Changes to a minibinder against azurin

The target is bacterial azurin: MRKFLLALSLSVLAMPLFAKDVTINGNDQMQFDVSEIKVKAGEEIKLTLNHTGKLPKNVMGHNVVVLALGTDSKAFAQAAQKAKDNDYIPAGSDAVIAHTKIIGGGESDTISFTIDKAGTYDFICSFPGHSFIMKGTIVVE

The starting minibinder is: SYGMRRALRKIFRLLGKVLREDFEGVERELEEIRREIRDKVPEEDKDLLYAPLEIVRKAYEYNKQ

Backbone model:
């Protein structure tokens, strides 16, 4: 009976066998190639950001920042401009579910995360000036 | 806003010019856009446009080397 409970616990810990792989490309024209991602609640999301351009990260840096429900993404982006020393992520912000590093041309970064609550979540690039164009949604059903 | 969209369109057009290494007139266009932001864009929006304009300037300096 105790062994059966341990086996169930190990099975639950292994439940994320079906990660949803998501690839987003960011380029030197300040564009993401994805504007909407659809996932199921509780599904592990494995998100890879590729920088397909040639410009360095201090010139054309990109990240993906996944924002909590109800976050004012414009206000967040304005605060992020002041957070250069923290990869343009405002310190201590409760608004960030997950984020990649800032990357430059030819680089990639991968993150894994889960969203349990259904809803439409914003994602942006928080590099100064990018979020007007470099934005999209994660629709969690 | 209308003034913000207009300035943003000019910034992206100039970025495209810089990326294809068409450097003629880029410095003049950078200054013209900067003045347009100063003169035509609401104060609360200016910093949001100066940031992408600075990106174009840095891309220009990097590419013209």
């Amino acid at each position: 009976m105790r062994k059966f409970l341990l086996a169930l616990s190990l099975s639950v810990l292994a439940m994320p066998l079906f990660a949803k792989d998501v690839t987003i490309n960011g380029n030197d024209q300040m564009q993401f190639d994805v504007s909407e991602i659809k996932v199921k609640a509780g599904e592990e999301i494995k998100l890879t950001l590729n920088h397909t351009g040639k410009l360095p990260k201090n010139v054309m840096g990109h990240n993906v920042v996944v924002l909590a429900l109800g976050t004012d993404s414009k206000a967040f982006a304005q605060a992020a401009q002041k957070a250069k020393d923290n990869d343009y992520i405002p310190a201590g912000s409760d608004a960030v579910i997950a984020h990649t590093k800032i990357i430059g041309g030819g680089e990639s970064d991968t993150i894994s995360f889960t969203i349990d609550k259904a809803g439409t979540y914003d994602f942006i690039c928080s590099f100064p000036g990018h979020s007007f164009i470099m934005k999209g949604t994660i629709v969690v059903e | 806003s209308y003034g913000m969209r207009r300035a943003l369109r000019k910034i992206f057009r100039l970025l495209g010019k810089v990326l294809r290494e068409d450097f003629e007139g880029v410095e003049r266009e950078l200054e013209e856009i900067r003045r347009e932001i100063r003169d035509k864009v609401p104060e609360e929006d200016k910093d949001l446009l100066y940031a992408p304009l600075e990106i174009v300037r840095k891309a220009y300096e990097y590419n013209k080397q």

All structures and binding outcomes here are computational estimates, and none has been measured.

Problem 1. The starting design is the first incumbent, the design to beat. What follows from changing its L to R at position 15, in helix 1? Solution. Computed binding goes down sharply. L15 rests against target Q29 and M60, whereas the mutant has no reliable bound pose. A long, charged side chain probably fits poorly where leucine covers a nonpolar methionine.

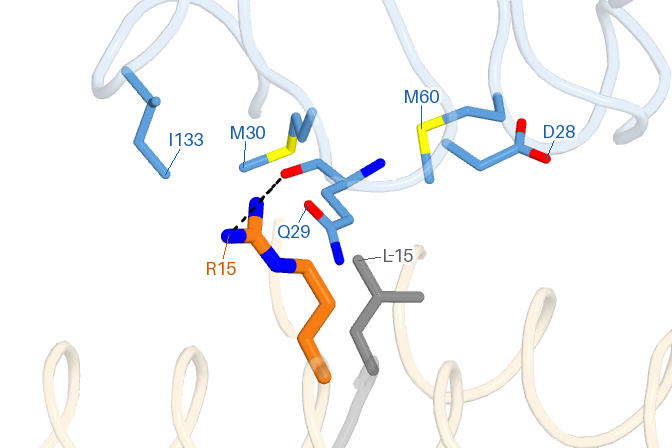
L to R at position 15, with the old side chain in gray, the new in orange, and target D28, Q29, M30, M60 and I133 in blue. Dashes in these pictures mark polar contacts in a single prediction; the text goes by what most predictions agree on, which may be fewer bonds.

Problem 2. How does the binder fare with A to Q at position 51, in helix 3? Solution. The change is predicted to impair binding. A51 sits against P128 in a target loop. The mutant cannot be placed with confidence, so a lack of room for glutamine is only an inference.

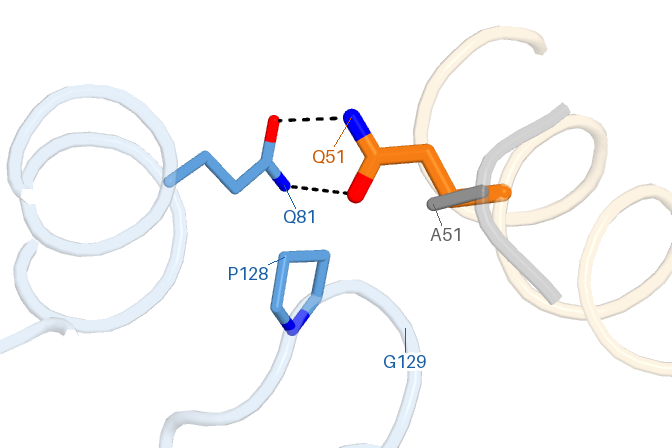
A to Q at position 51, with target Q81, P128 and G129.

Problem 3. What is the effect of L to H at position 19, in binder helix 1? Solution. The modelled interaction gets weaker. Leucine lies against target D28 and Q29, and with histidine the binding arrangement becomes uncertain. Although both neighbours are polar, their carbon atoms may suit leucine's shape better than a flat, polar ring.

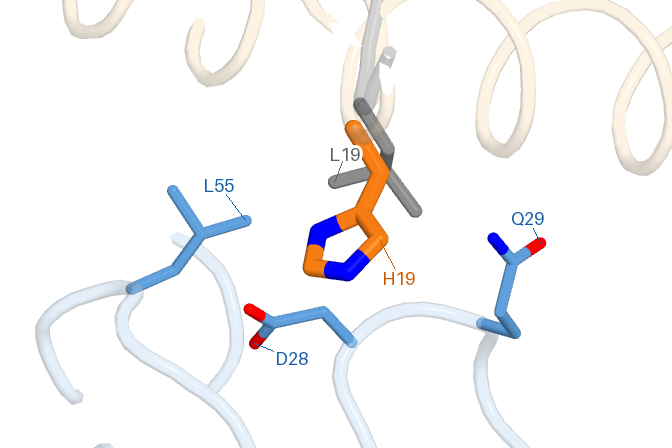
L to H at position 19, with target D28, Q29 and L55.

Problem 4. Late in binder helix 3, what does Y to Q at position 62 do? Solution. It is predicted to diminish binding. Tyrosine covers target L55 and P56, a nonpolar patch of loop. No dependable pose emerges for the mutant, so the contacts leave the cause unsettled.

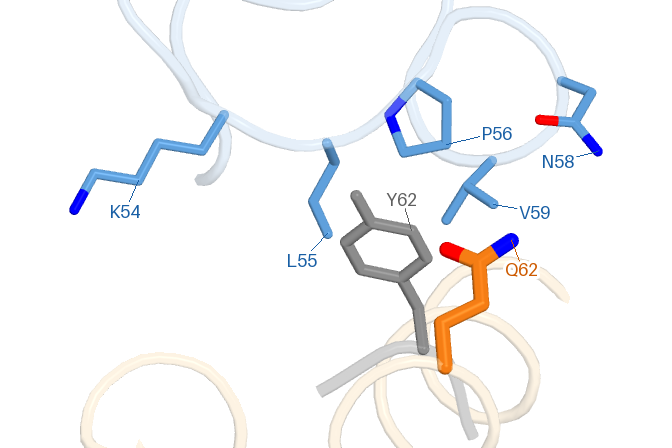
Y to Q at position 62, with the mutant laid onto the incumbent's pose beside target K54, L55, P56, N58 and V59.

Problem 5. How does F to Q at position 12, in binder helix 1, compare with the incumbent? Solution. Computed binding is about level, and F12 stays. Phenylalanine touches target M30 and I133. Glutamine keeps only I133, while binder P52 picks up M30, which may compensate. An aromatic ring appears dispensable here.

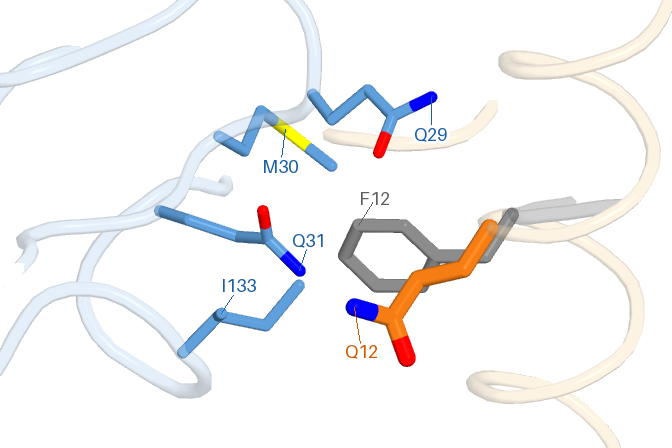
F to Q at position 12, with target Q29, M30, Q31 and I133.

Problem 6. Suppose the binder takes Y to W at position 62. What happens? Solution. The modelled interaction is essentially unchanged, so tyrosine remains. Tryptophan lies on the same target residues, L55 and P56, and its larger ring system finds no additional partner.

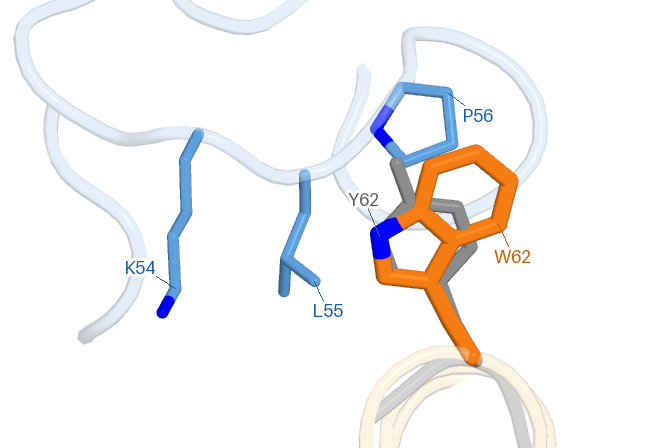
Y to W at position 62, with target K54, L55 and P56.

Problem 7. What comes of I to T at position 55, in the middle of binder helix 3? Solution. The change is predicted to boost binding greatly, and this mutant becomes the incumbent. Isoleucine contacts target M60 and F127, while threonine keeps only M60. Losing a contact does not itself explain the gain. Threonine is smaller and carries a hydroxyl, so it may relieve crowding or better suit polar groups in the target's loops.

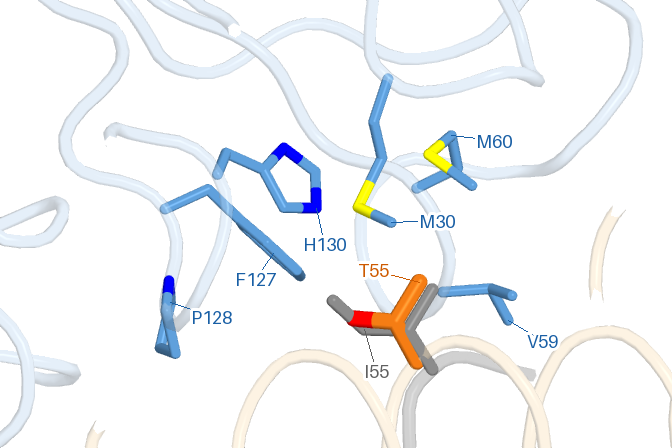
I to T at position 55, with target M30, V59, M60, F127, P128 and H130.

Problem 8. With T55 in place, how does the binder respond to A to V at position 51? Solution. The mutant is far inferior by the score. Valine reaches target G129 as well as alanine's partner P128, and binder A59 meets target L55. However, binder L15 loses target M30, and target K74 loses both its salt bridge to binder D45 and its contact with binder L48. The branched side chain plausibly wedges the helix out of position.

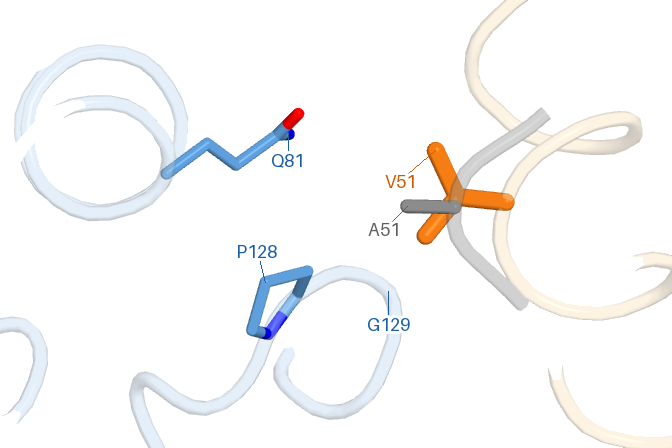
A to V at position 51, with target Q81, P128 and G129.

Problem 9. What results from A to M at position 59, in binder helix 3? Solution. The modelled interaction gets much weaker. Alanine only grazes target L55 and V59, while methionine presses against both and against M60. Meanwhile, binder L15 and T55 lose their hold on target M60. The new side chain seems to displace packing that is worth more than what it adds.

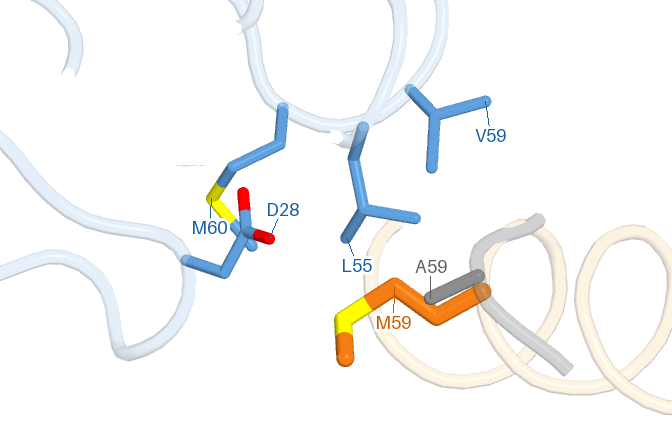
A to M at position 59, with target D28, L55, V59 and M60.

Problem 10. What does F to M at position 12 do for the binder? Solution. Computed binding goes up, and M12 joins T55 in the incumbent. Methionine preserves phenylalanine's contacts with target M30 and I133, and binder L8 now reaches I133 too. A flexible, nonpolar chain may settle onto this patch more closely than a rigid ring, while offering hydrophobic character that glutamine lacks.

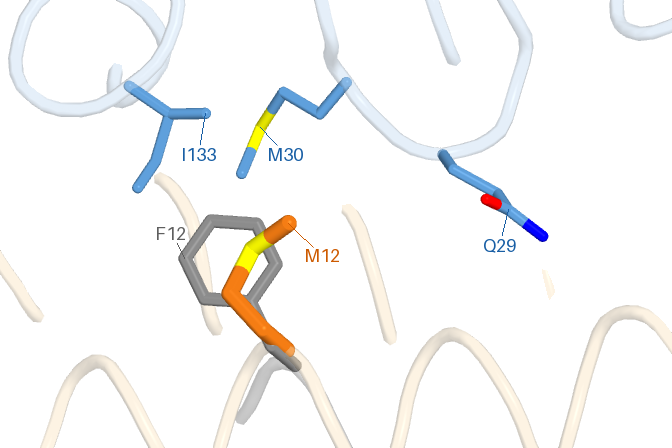
F to M at position 12, with target Q29, M30 and I133.

Problem 11. In binder helix 3, how does L to I at position 48 turn out? Solution. Predicted binding holds about steady, and L48 is retained. Leucine contacts target K74, Q78 and F132, whereas isoleucine keeps just K74. The backbone hydrogen bond between binder E44 and target Q78 also disappears. The contacts do not explain why these losses cost so little.

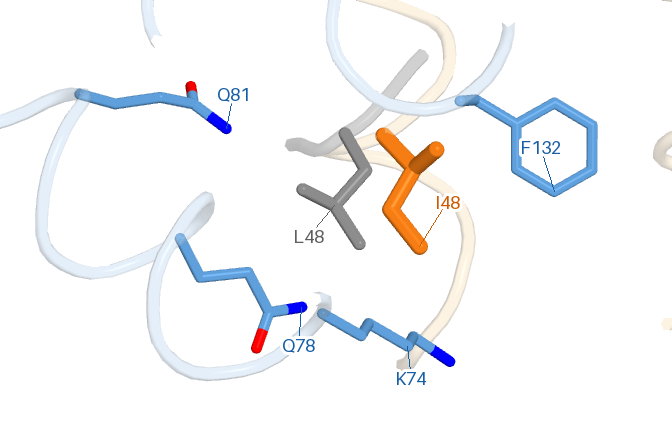
L to I at position 48, with target K74, Q78, Q81 and F132.

Problem 12. Further along that helix, what follows from K to W at position 58? Solution. The change is predicted to impair binding severely. Lysine leans on target V59, and tryptophan keeps that contact while adding target F127. The cause is not evident from these contacts, though the rigid bulk or the loss of a positive charge could be unfavorable.

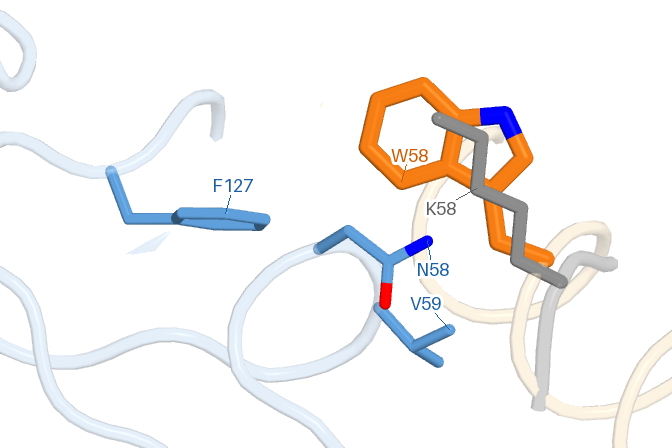
K to W at position 58, with target N58, V59 and F127.

Problem 13. How does P to A at position 52, within binder helix 3, affect the design? Solution. It is predicted to improve binding, so the incumbent now carries A52 with M12 and T55. Both proline and alanine rest on target G129, while binder L48 trades target K74 for Q81. Proline cannot donate a backbone hydrogen bond, so alanine may allow a more regular helix while staying small enough for the target loop.

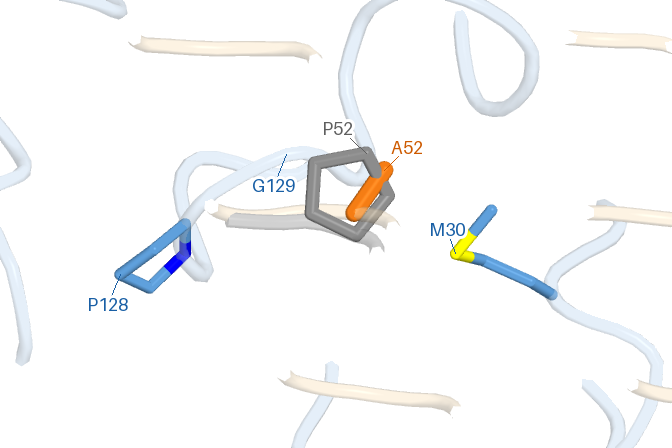
P to A at position 52, with target M30, P128 and G129.

Problem 14. What happens when this incumbent takes Y to E at position 62? Solution. The two are comparable by the score, and Y62 stays. Glutamate contacts target L55 and P56 as tyrosine does, presumably through its carbon atoms. A ring therefore seems unnecessary in this design. Why the similarly shaped glutamine fares worse in the starting design remains unexplained.

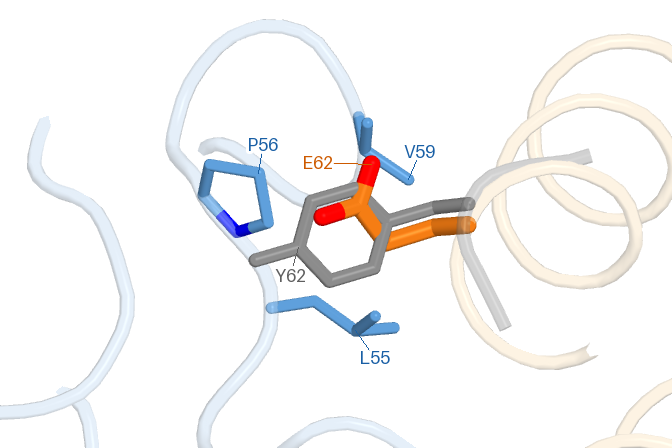
Y to E at position 62, with target L55, P56 and V59.

Problem 15. Early in binder helix 3, what is the effect of D to E at position 47? Solution. Computed binding hardly moves, and the change is not kept. Aspartate forms hydrogen bonds with Q78 and Q81 on a target helix. The longer glutamate simply lies against Q81, which suggests that those bonds bring little net benefit.

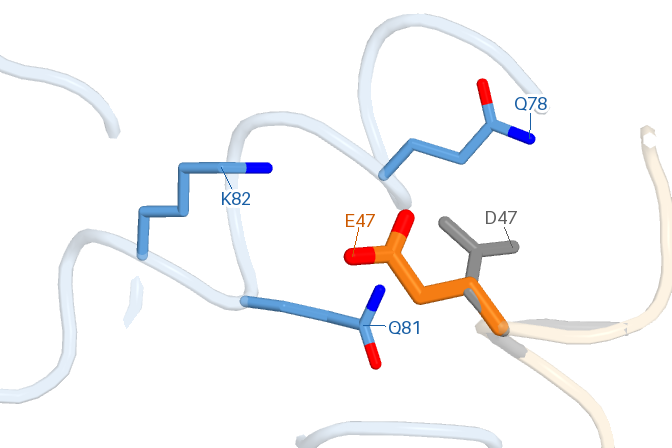
D to E at position 47, with target Q78, Q81 and K82.

Problem 16. Nearby on the binder, what does E to D at position 44 produce? Solution. The modelled interaction is about as strong as before, leaving E44 in place. Aspartate retains the backbone hydrogen bond to target Q78 and adds a salt bridge with target K74. The cost of drawing the charges away from water may cancel their attraction.

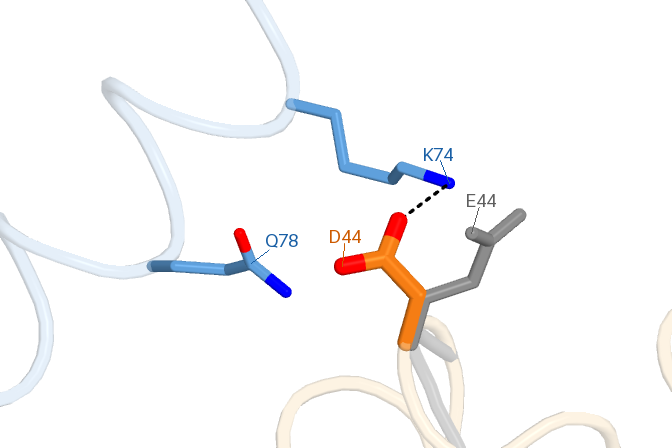
E to D at position 44, with target K74 and Q78.

Problem 17. How does the binder do with D to Q at position 47? Solution. No appreciable difference in binding is predicted, and the incumbent stands. Glutamine gives up aspartate's charge and its hydrogen bonds to target Q78 and Q81, and only brushes Q81. Together with the glutamate mutant, this points to a tolerant position.

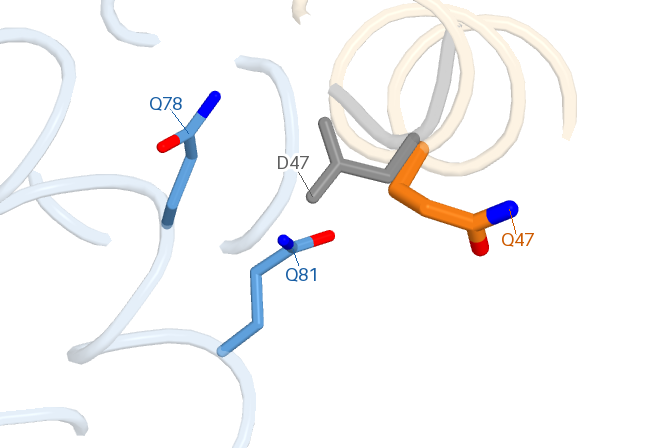
D to Q at position 47, with target Q78 and Q81.

Problem 18. What comes of A to G at position 51 of the binder? Solution. Computed binding stays much the same, so A51 remains. Alanine sits on target P128, whereas glycine merely skims Q81, P128 and G129. Binder D47 gains a backbone hydrogen bond to target Q81 and binder L48 reaches target G129, but binder K58 nears the like charge of target K84. These shifts may offset one another. Given the glutamine and valine mutants, the site appears to tolerate shrinking but not enlarging.

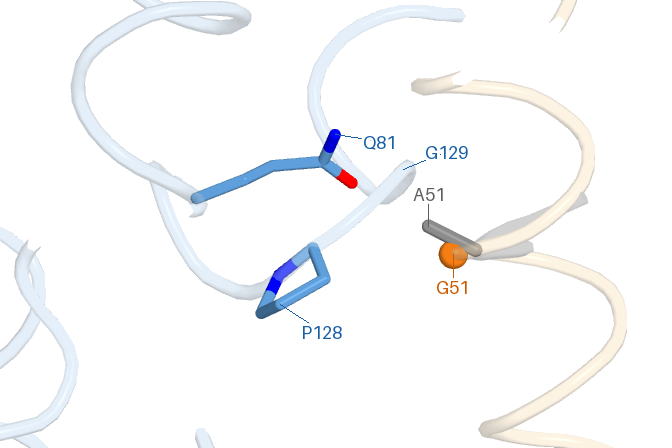
A to G at position 51, with target Q81, P128 and G129.

The best design overall is mutant 13, which combines F to M at position 12, P to A at position 52 and I to T at position 55. It is predicted to bind far better than the starting design, and its interface is modelled with confidence.

Its sequence is: SYGMRRALRKIMRLLGKVLREDFEGVERELEEIRREIRDKVPEEDKDLLYAALETVRKAYEYNKQ

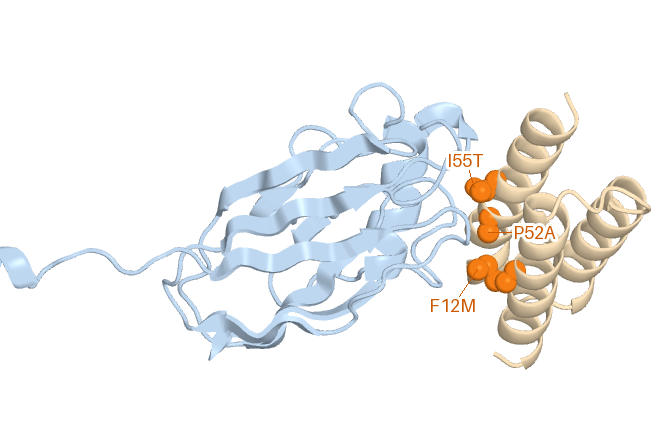
The whole final complex, with azurin in pale blue, the binder in pale orange, and the side chains that differ from the start as orange spheres.

Against azurin, the predictions favor nonpolar side chains along binder helix 1. Binder M4 and L8 cover target F132, with L8 also on I133. Binder M12 meets target M30 and I133, and flexible methionine is the best residue tried there. Leucine is favored at binder position 15, against target Q29 and M60, and at position 19, against target D28 and Q29.

In the middle of binder helix 3, the predictions favor small residues: alanine or glycine at 51 by target P128, alanine at 52 against target G129, alanine at 59, and threonine at 55. In the final model, that threonine touches target M60 and forms a hydrogen bond with target H130, which may help explain its advantage. Binder K58 rests on target V59, and position 62 covers target L55 and P56 about equally well with tyrosine, tryptophan or glutamate in the designs tried.

Early in helix 3, binder L48 and L49 contact target F132, binder D45 pairs with target K74, and binder E44 and D47 form hydrogen bonds to the target helix. Conservative changes at 44, 47 and 48 make little predicted difference.

The predictions argue against arginine at binder position 15, histidine at 19, glutamine at 62, and added bulk at 51, 58 or 59. They favor a close fit of small side chains against azurin's loops, even where a larger one would touch more of the target.